The target was a phosphohydrolase from Nocardia.

Target sequence: MAAGWLHDIGYAPVLVRTGFHPIDGAVFLESIGASKRLCALVANHSCACIEARNRELSIDWKDEQTPLRDALWWADLTTTADGKTTTLDDRLADIYRRYGADHVVGRSVRESEPIIREVVRRTEDRLSFK

Starting minibinder sequence: GSLRRKLEFVREFFEDEEDLREFLIAFLIILAPEGAEEILEMLRDISSFSELVEAFEEIAERYFGRFFKKPQ

Structure prediction before any mutation:
Amino acid sequence: MAAGWLHDIGYAPVLVRTGFHPIDGAVFLESIGASKRLCALVANHSCACIEARNRELSIDWKDEQTPLRDALWWADLTTTADGKTTTLDDRLADIYRRYGADHVVGRSVRESEPIIREVVRRTEDRLSFK
Amino acid sequence: GSLRRKLEFVREFFEDEEDLREFLIAFLIILAPEGAEEILEMLRDISSFSELVEAFEEIAERYFGRFFKKPQ
């Protein structure tokens, strides 16, 4: 998510309510009539629950924990902000380079890493993606 | 691995078009949140994988191509 931040002006100010885009995105989607499931998928994507907790925020949509949800995390975590394919290792390295252990993002991603790696691993097994 | 190839693998995983459509809508919105209304509208009635991929490429060009294309 952090790679190409200079090019990622797509998060319009109208979408920023808490400063935490999984929640802000889901709230906006709800306001325009998107399904409850879509809101939940966006709100919980890529282990958002851990960063939300560390920011003292609550995610009010249930994380369905289905193969579809796992595939969404995998796709997000292996795609750069420019829409190009990357590896989970490269994505995590980029985040750690941009955010230190004391920054809420860096701390949250380090805490999420075992969960994220397992989601990606089992999704790639399901997809037979080598 | 291009993004199209990644989407082709995901298509083979999902058993019905509703799940595939929901996955693609969520993924596109995460990539291009400023386009959320357009993405919902464009994909609402599309069920074919090839049409979904074409719609994705059009959306991606609109939101990412601005940063790589020269102005006219």

Nothing was measured in the laboratory; every structure and outcome was computed by a prediction model.

Introducing D19→E, F27→I and E34→G into the starting binder gave a decline in predicted binding. Position 19 kept its salt bridge to target R37 but left L68. In the second helix, isoleucine touched target L72 and A75, where phenylalanine had covered A75 and T79. The whole pose also shifted, so no single replacement could be blamed. The starting design remained the current lead.

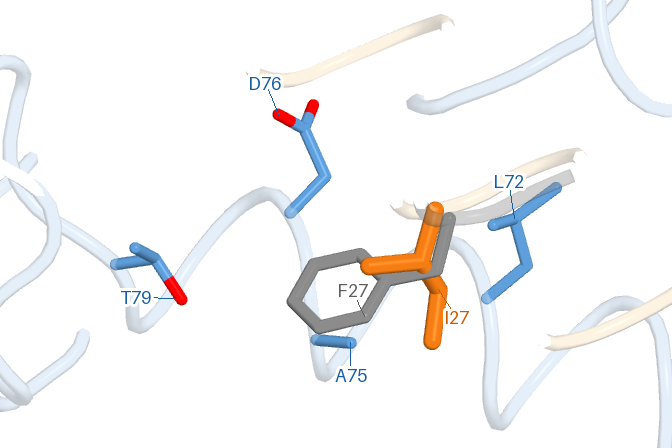
F27→I beside target L72, A75, D76 and T79, with the old side chain gray, the new one orange and target residues blue. Here and below, any dashes link polar atoms that lie close in one sampled model; the text counts only contacts that most of the models share.

When L31→K was introduced, the model predicted tighter binding. Leucine, in the second helix, had simply rested against target T79. Lysine kept that contact and added a salt bridge to D76 and hydrogen bonds to the backbones of D76 and T79. These polar partners apparently outweighed the like charge of nearby target R91. This design became the current lead.

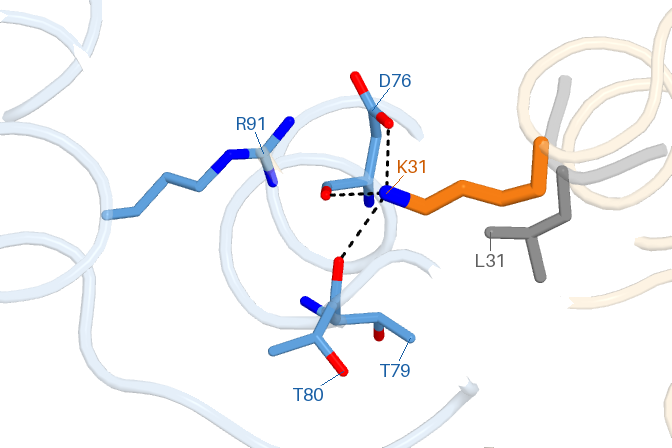
L31→K with target D76, T79, T80 and R91.

The predicted affinity of the K31→L, E37→L, Q72→S variant decreased. Binder position 37 still touched target I32, and position 72 made no steady contact in either form. The likeliest cause was the loss of lysine's salt bridge and hydrogen bonds, since leucine only grazed target T79. The lead was retained.

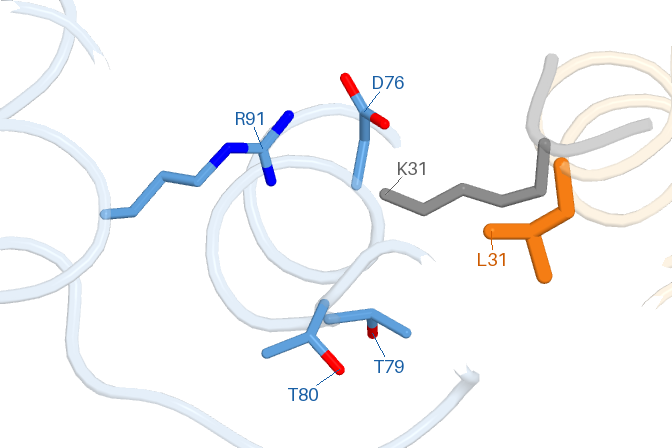
K31→L with target D76, T79, T80 and R91.

Introducing F9→Q, I29→A and L40→Y brought an improvement in predicted binding. In the third helix, leucine had touched target I32 and A34; tyrosine also reached L29 and L38 and hydrogen-bonded to the backbone of G33. Alanine gave up isoleucine's contact with target L29, while position 9 moved from target L127 to W74. The ring's wider coverage was a plausible cause, though it was not isolated. All three replacements entered the lead.

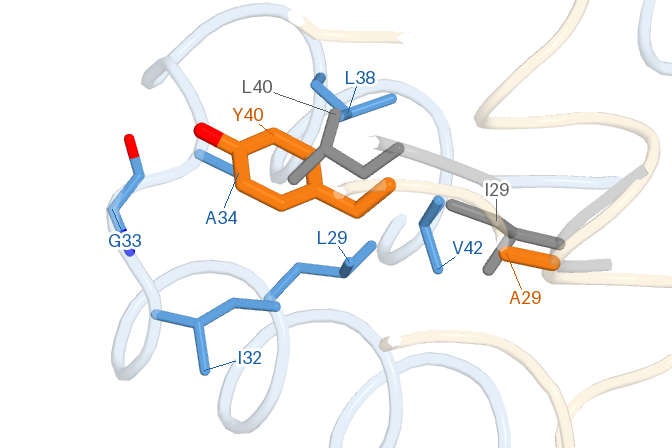
L40→Y and I29→A with target L29, I32, G33, A34, L38 and V42.

With S2→E, E12→Q and F14→L, modelled binding held steady. Near the binder's N-terminus, glutamate traded serine's hydrogen bond to target G83 for bonds to T85. Glutamine made only glancing contacts, and leucine lay against target L68 as phenylalanine had. The lead was unchanged.

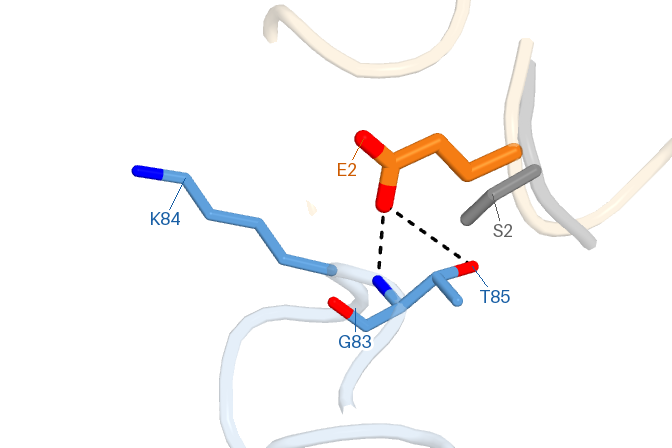
S2→E with target G83, K84 and T85.

The F23→W variant's predicted affinity was maintained. Phenylalanine in the second helix had touched target A71 and L72; tryptophan added A75 and L68, with a hydrogen bond to the L68 backbone. Contacts slipped elsewhere, perhaps offsetting these gains, and the replacement was not kept.

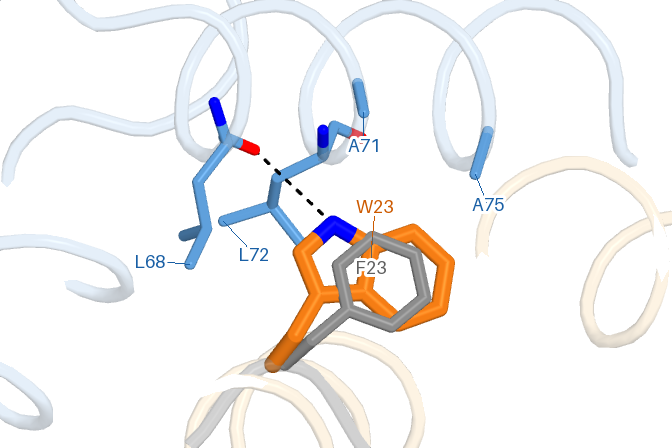
F23→W with target L68, A71, L72 and A75.

Introducing L7→I, E37→L and F56→L produced no shift in predicted binding. Binder positions 7 and 56 had no steady target contact before or after. In the third helix, leucine met target F28 and I32 just as glutamate had, suggesting that this contact needed no charge. The lead stood.

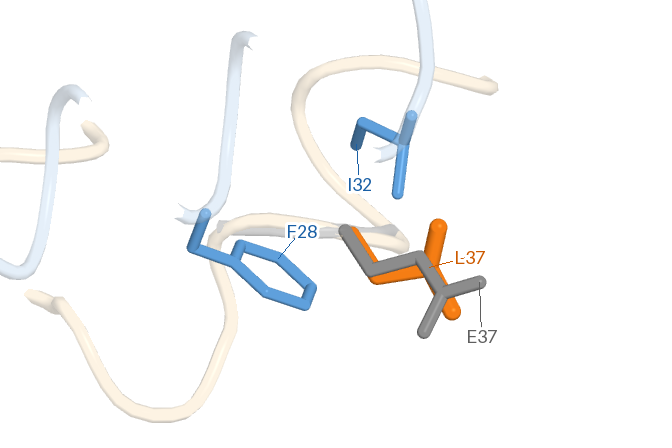
E37→L with target F28 and I32.

When A26→V, E34→T and F64→Y were introduced, the model predicted much looser binding. Alanine in the second helix had touched only target L72, whereas valine also met L38, L41 and V42. Threonine reached target D8, and tyrosine reached D82. More contact was thus no guarantee of a better fit: valine may have crowded a tight hydrophobic site, although the other replacements could have contributed. The design was dropped.

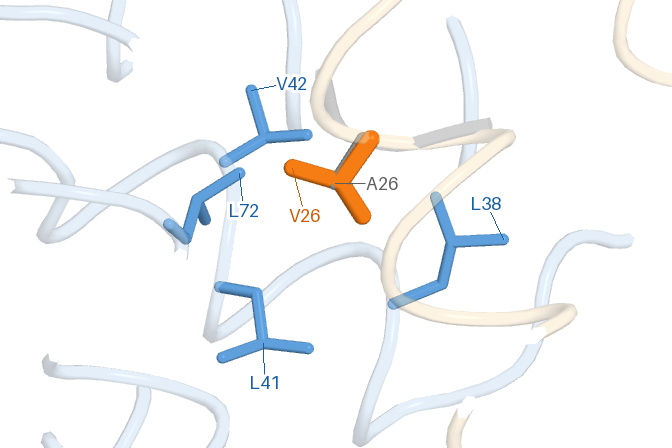
A26→V with target L38, L41, V42 and L72.

The D19→W, A26→L, F64→W variant's predicted affinity decreased sharply. Tryptophan at 19 forfeited the salt bridge to target R37, and tryptophan at 64 settled against the target's A81–G83 loop. Leucine met the same residues as valine had, while binder E22 lost its hydrogen bonds. Crowding at 26 again seemed likely, but both designs had also enlarged residue 64. The lead was retained.

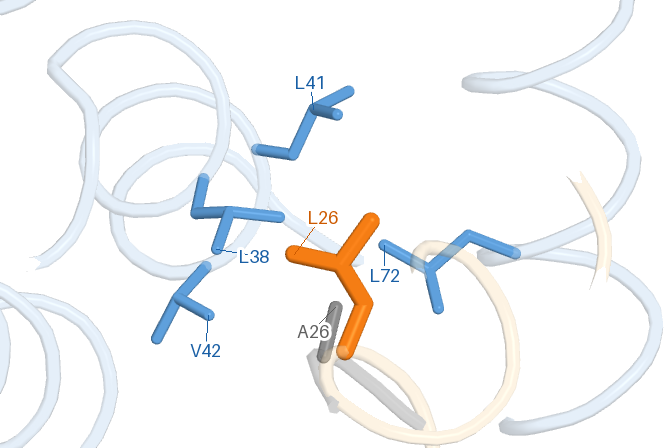
A26→L with target L38, L41, V42 and L72.

Introducing E34→T alone gave no shift in predicted binding. Neither residue at this binder loop position touched the target steadily, which made threonine an unlikely cause of the earlier large decline. It was not adopted.

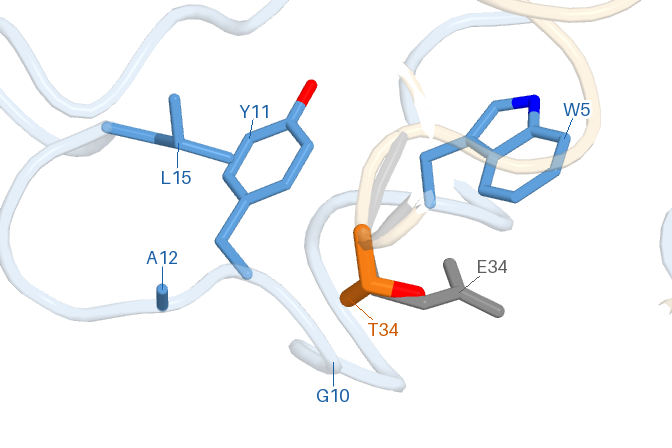
E34→T with target W5, G10, Y11, A12 and L15.

With F67→L, modelled binding stayed steady. The fourth-helix ring had rested on target D82 and G83, whereas leucine only brushed D82. Binder F64 picked up G83, possibly compensating. The lead was unchanged.

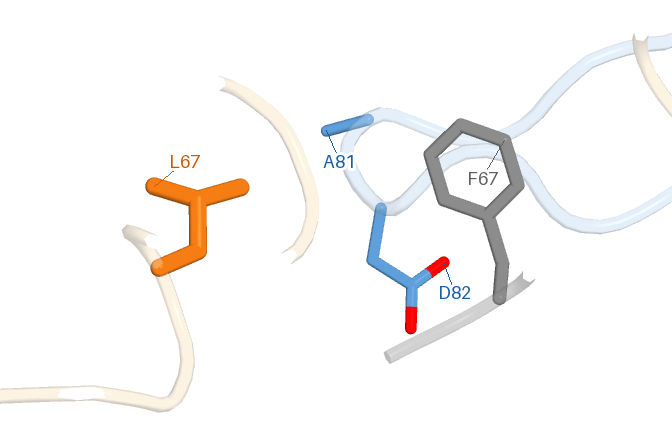
F67→L with target A81 and D82, the old binder overlaid on the new pose.

The predicted affinity of the L3→F, E22→D, K31→P variant decreased. Position 3 loosened its contact with target T79, and the shorter aspartate lost glutamate's hydrogen bonds to S35 and the L38 backbone. Proline gave up all of lysine's bonds to target D76 and T79 and may also have distorted the helix. This again suggested that lysine mattered, and the lead stood.

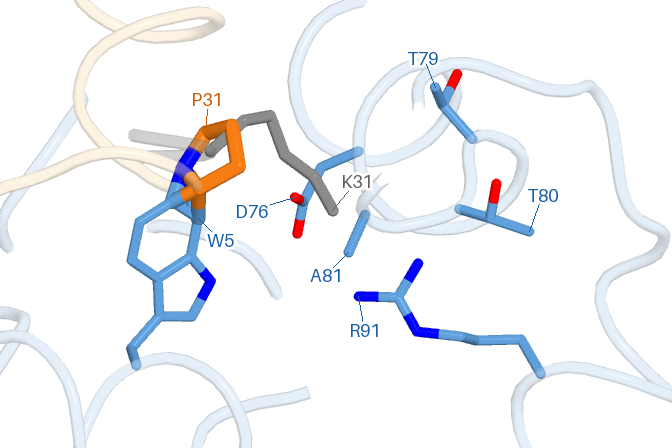
K31→P with target W5, D76, T79, T80, A81 and R91.

Introducing E22→H caused no shift in predicted binding. In the second helix, histidine kept the hydrogen bond to target S35 and exchanged the bond to the L38 backbone for packing against R37, L38 and L41. A negative charge seemed unnecessary here. The lead kept its glutamate.

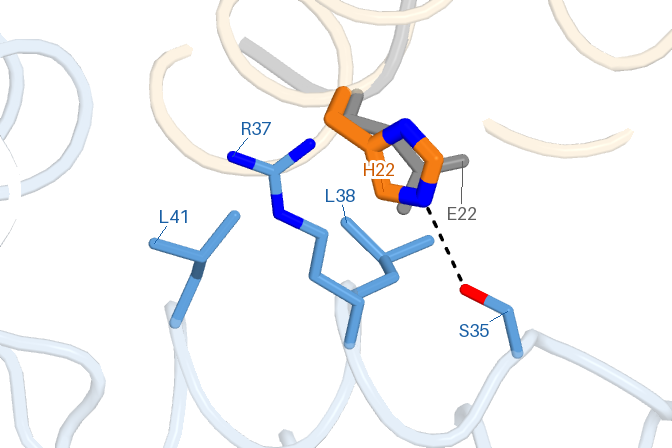
E22→H with target S35, R37, L38 and L41.

When E12→Q, F13→L and F14→L were introduced, the model predicted tighter binding. Residue 12, previously without a steady contact, formed a backbone hydrogen bond to target K130, and position 14 stayed on L68. At the end of the first helix, L13 added target T123 to the R126 and L127 contacts of phenylalanine. The other two replacements had appeared in a neutral design, hinting that the flexible leucine at 13 fitted better, though it was never tested alone. This design became the current lead.

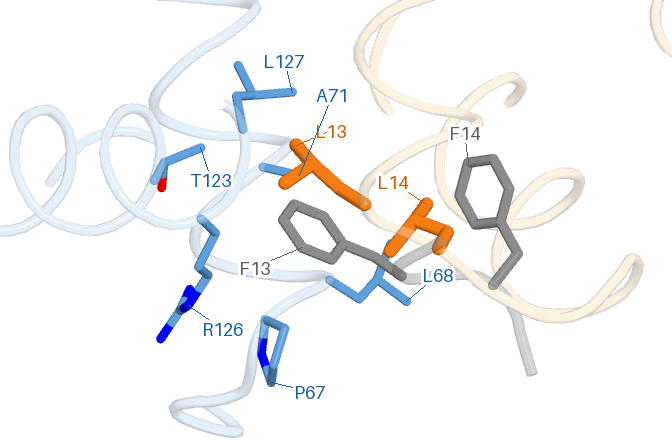
F13→L and F14→L with target P67, L68, A71, T123, R126 and L127.

The P33→V variant's predicted affinity decreased sharply. Proline had no steady target contact and valine only skimmed target I9 and L15, so the contacts did not explain the result. Proline's rigidity may have shaped the binder loop between the second and third helices. The lead was retained.

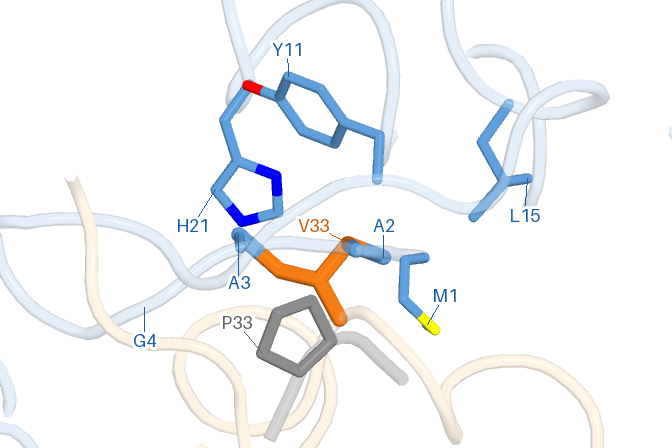
P33→V with target M1, A2, A3, G4, Y11, L15 and H21.

Introducing S2→E, D19→E and M42→E gave no shift in predicted binding. Position 2 moved from target K84 to hydrogen bonds with T85, and position 42 still had no steady contact. E19 preserved both the salt bridge to target R37 and the contact with L68, so either acid appeared to serve. None was carried forward.

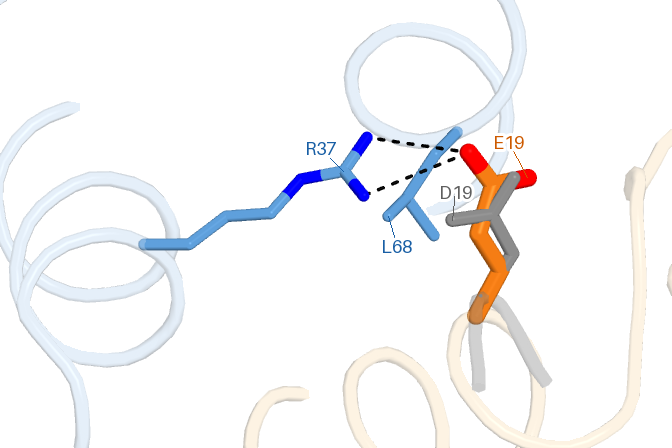
D19→E with target R37 and L68.

With V10→A, modelled binding held steady. Alanine lost valine's first-helix contact with target W74, perhaps cheaply because binder K6 and Q9 also lay against that ring. The lead was unchanged.

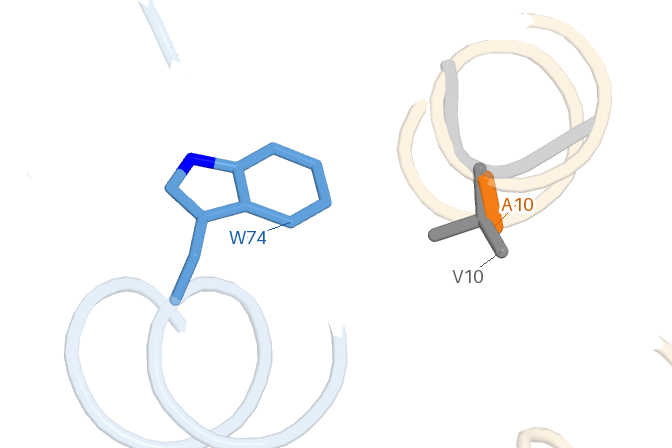
V10→A with target W74.

The Y40→I variant's predicted affinity decreased. Tyrosine had covered target I32, A34 and L38 and bonded to the G33 backbone, while isoleucine made only faint contacts. The shorter, branched side chain seemed unable to span this patch, and tyrosine stayed.

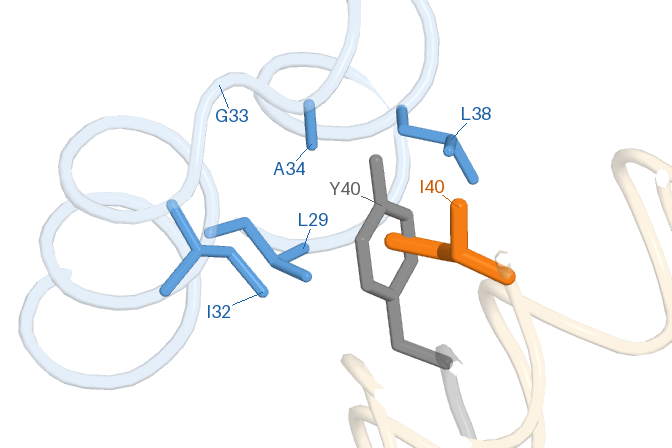
Y40→I with target L29, I32, G33, A34 and L38.

Introducing S2→A, E34→N and Y40→F produced no shift in predicted binding. Alanine touched target K84 as serine had, and position 34 remained without a steady partner. Phenylalanine lost the hydrogen bond but covered target I32, G33, A34 and L38, suggesting that the ring mattered more than the hydroxyl. The lead stood.

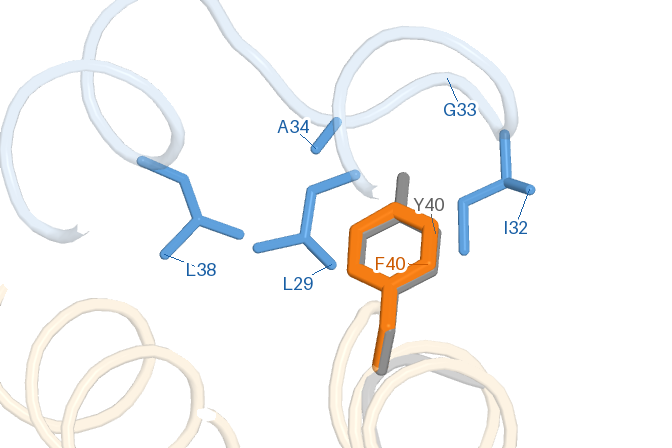
Y40→F with target L29, I32, G33, A34 and L38.

The best design overall carried F9→Q, E12→Q, F13→L, F14→L, I29→A, L31→K and L40→Y. It was predicted to bind far better than the starting design, with a confidently modelled interface.

Final sequence: GSLRRKLEQVRQLLEDEEDLREFLIAFLAIKAPEGAEEIYEMLRDISSFSELVEAFEEIAERYFGRFFKKPQ

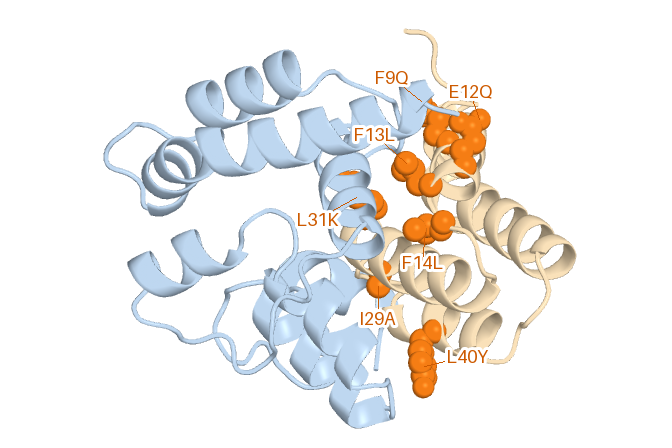
The final complex, with the target pale blue, the binder pale orange and side chains that differ from the start as orange spheres.

For this target, the predictions favored a hydrophobic second helix, with binder F23, I25, A26, F27 and I30 lying against target L38, L68, A71, L72 and A75, flanked by polar contacts. The clearest preferences were lysine at binder position 31, bonding to target D76 and T79, and an aromatic ring at 40, covering target I32, A34 and L38. Less directly, they favored leucine at 13 against target T123, R126 and L127, an acid at 19 facing R37, and a side chain at 22 able to hydrogen-bond to S35.

Binder positions 2, 10, 23, 34, 37 and 67 tolerated the alternatives seen in neutral designs. The predictions argued against giving up K31, the ring at 40 or the loop proline at 33, and against enlarging A26, although that last effect was never separated from larger rings at 64.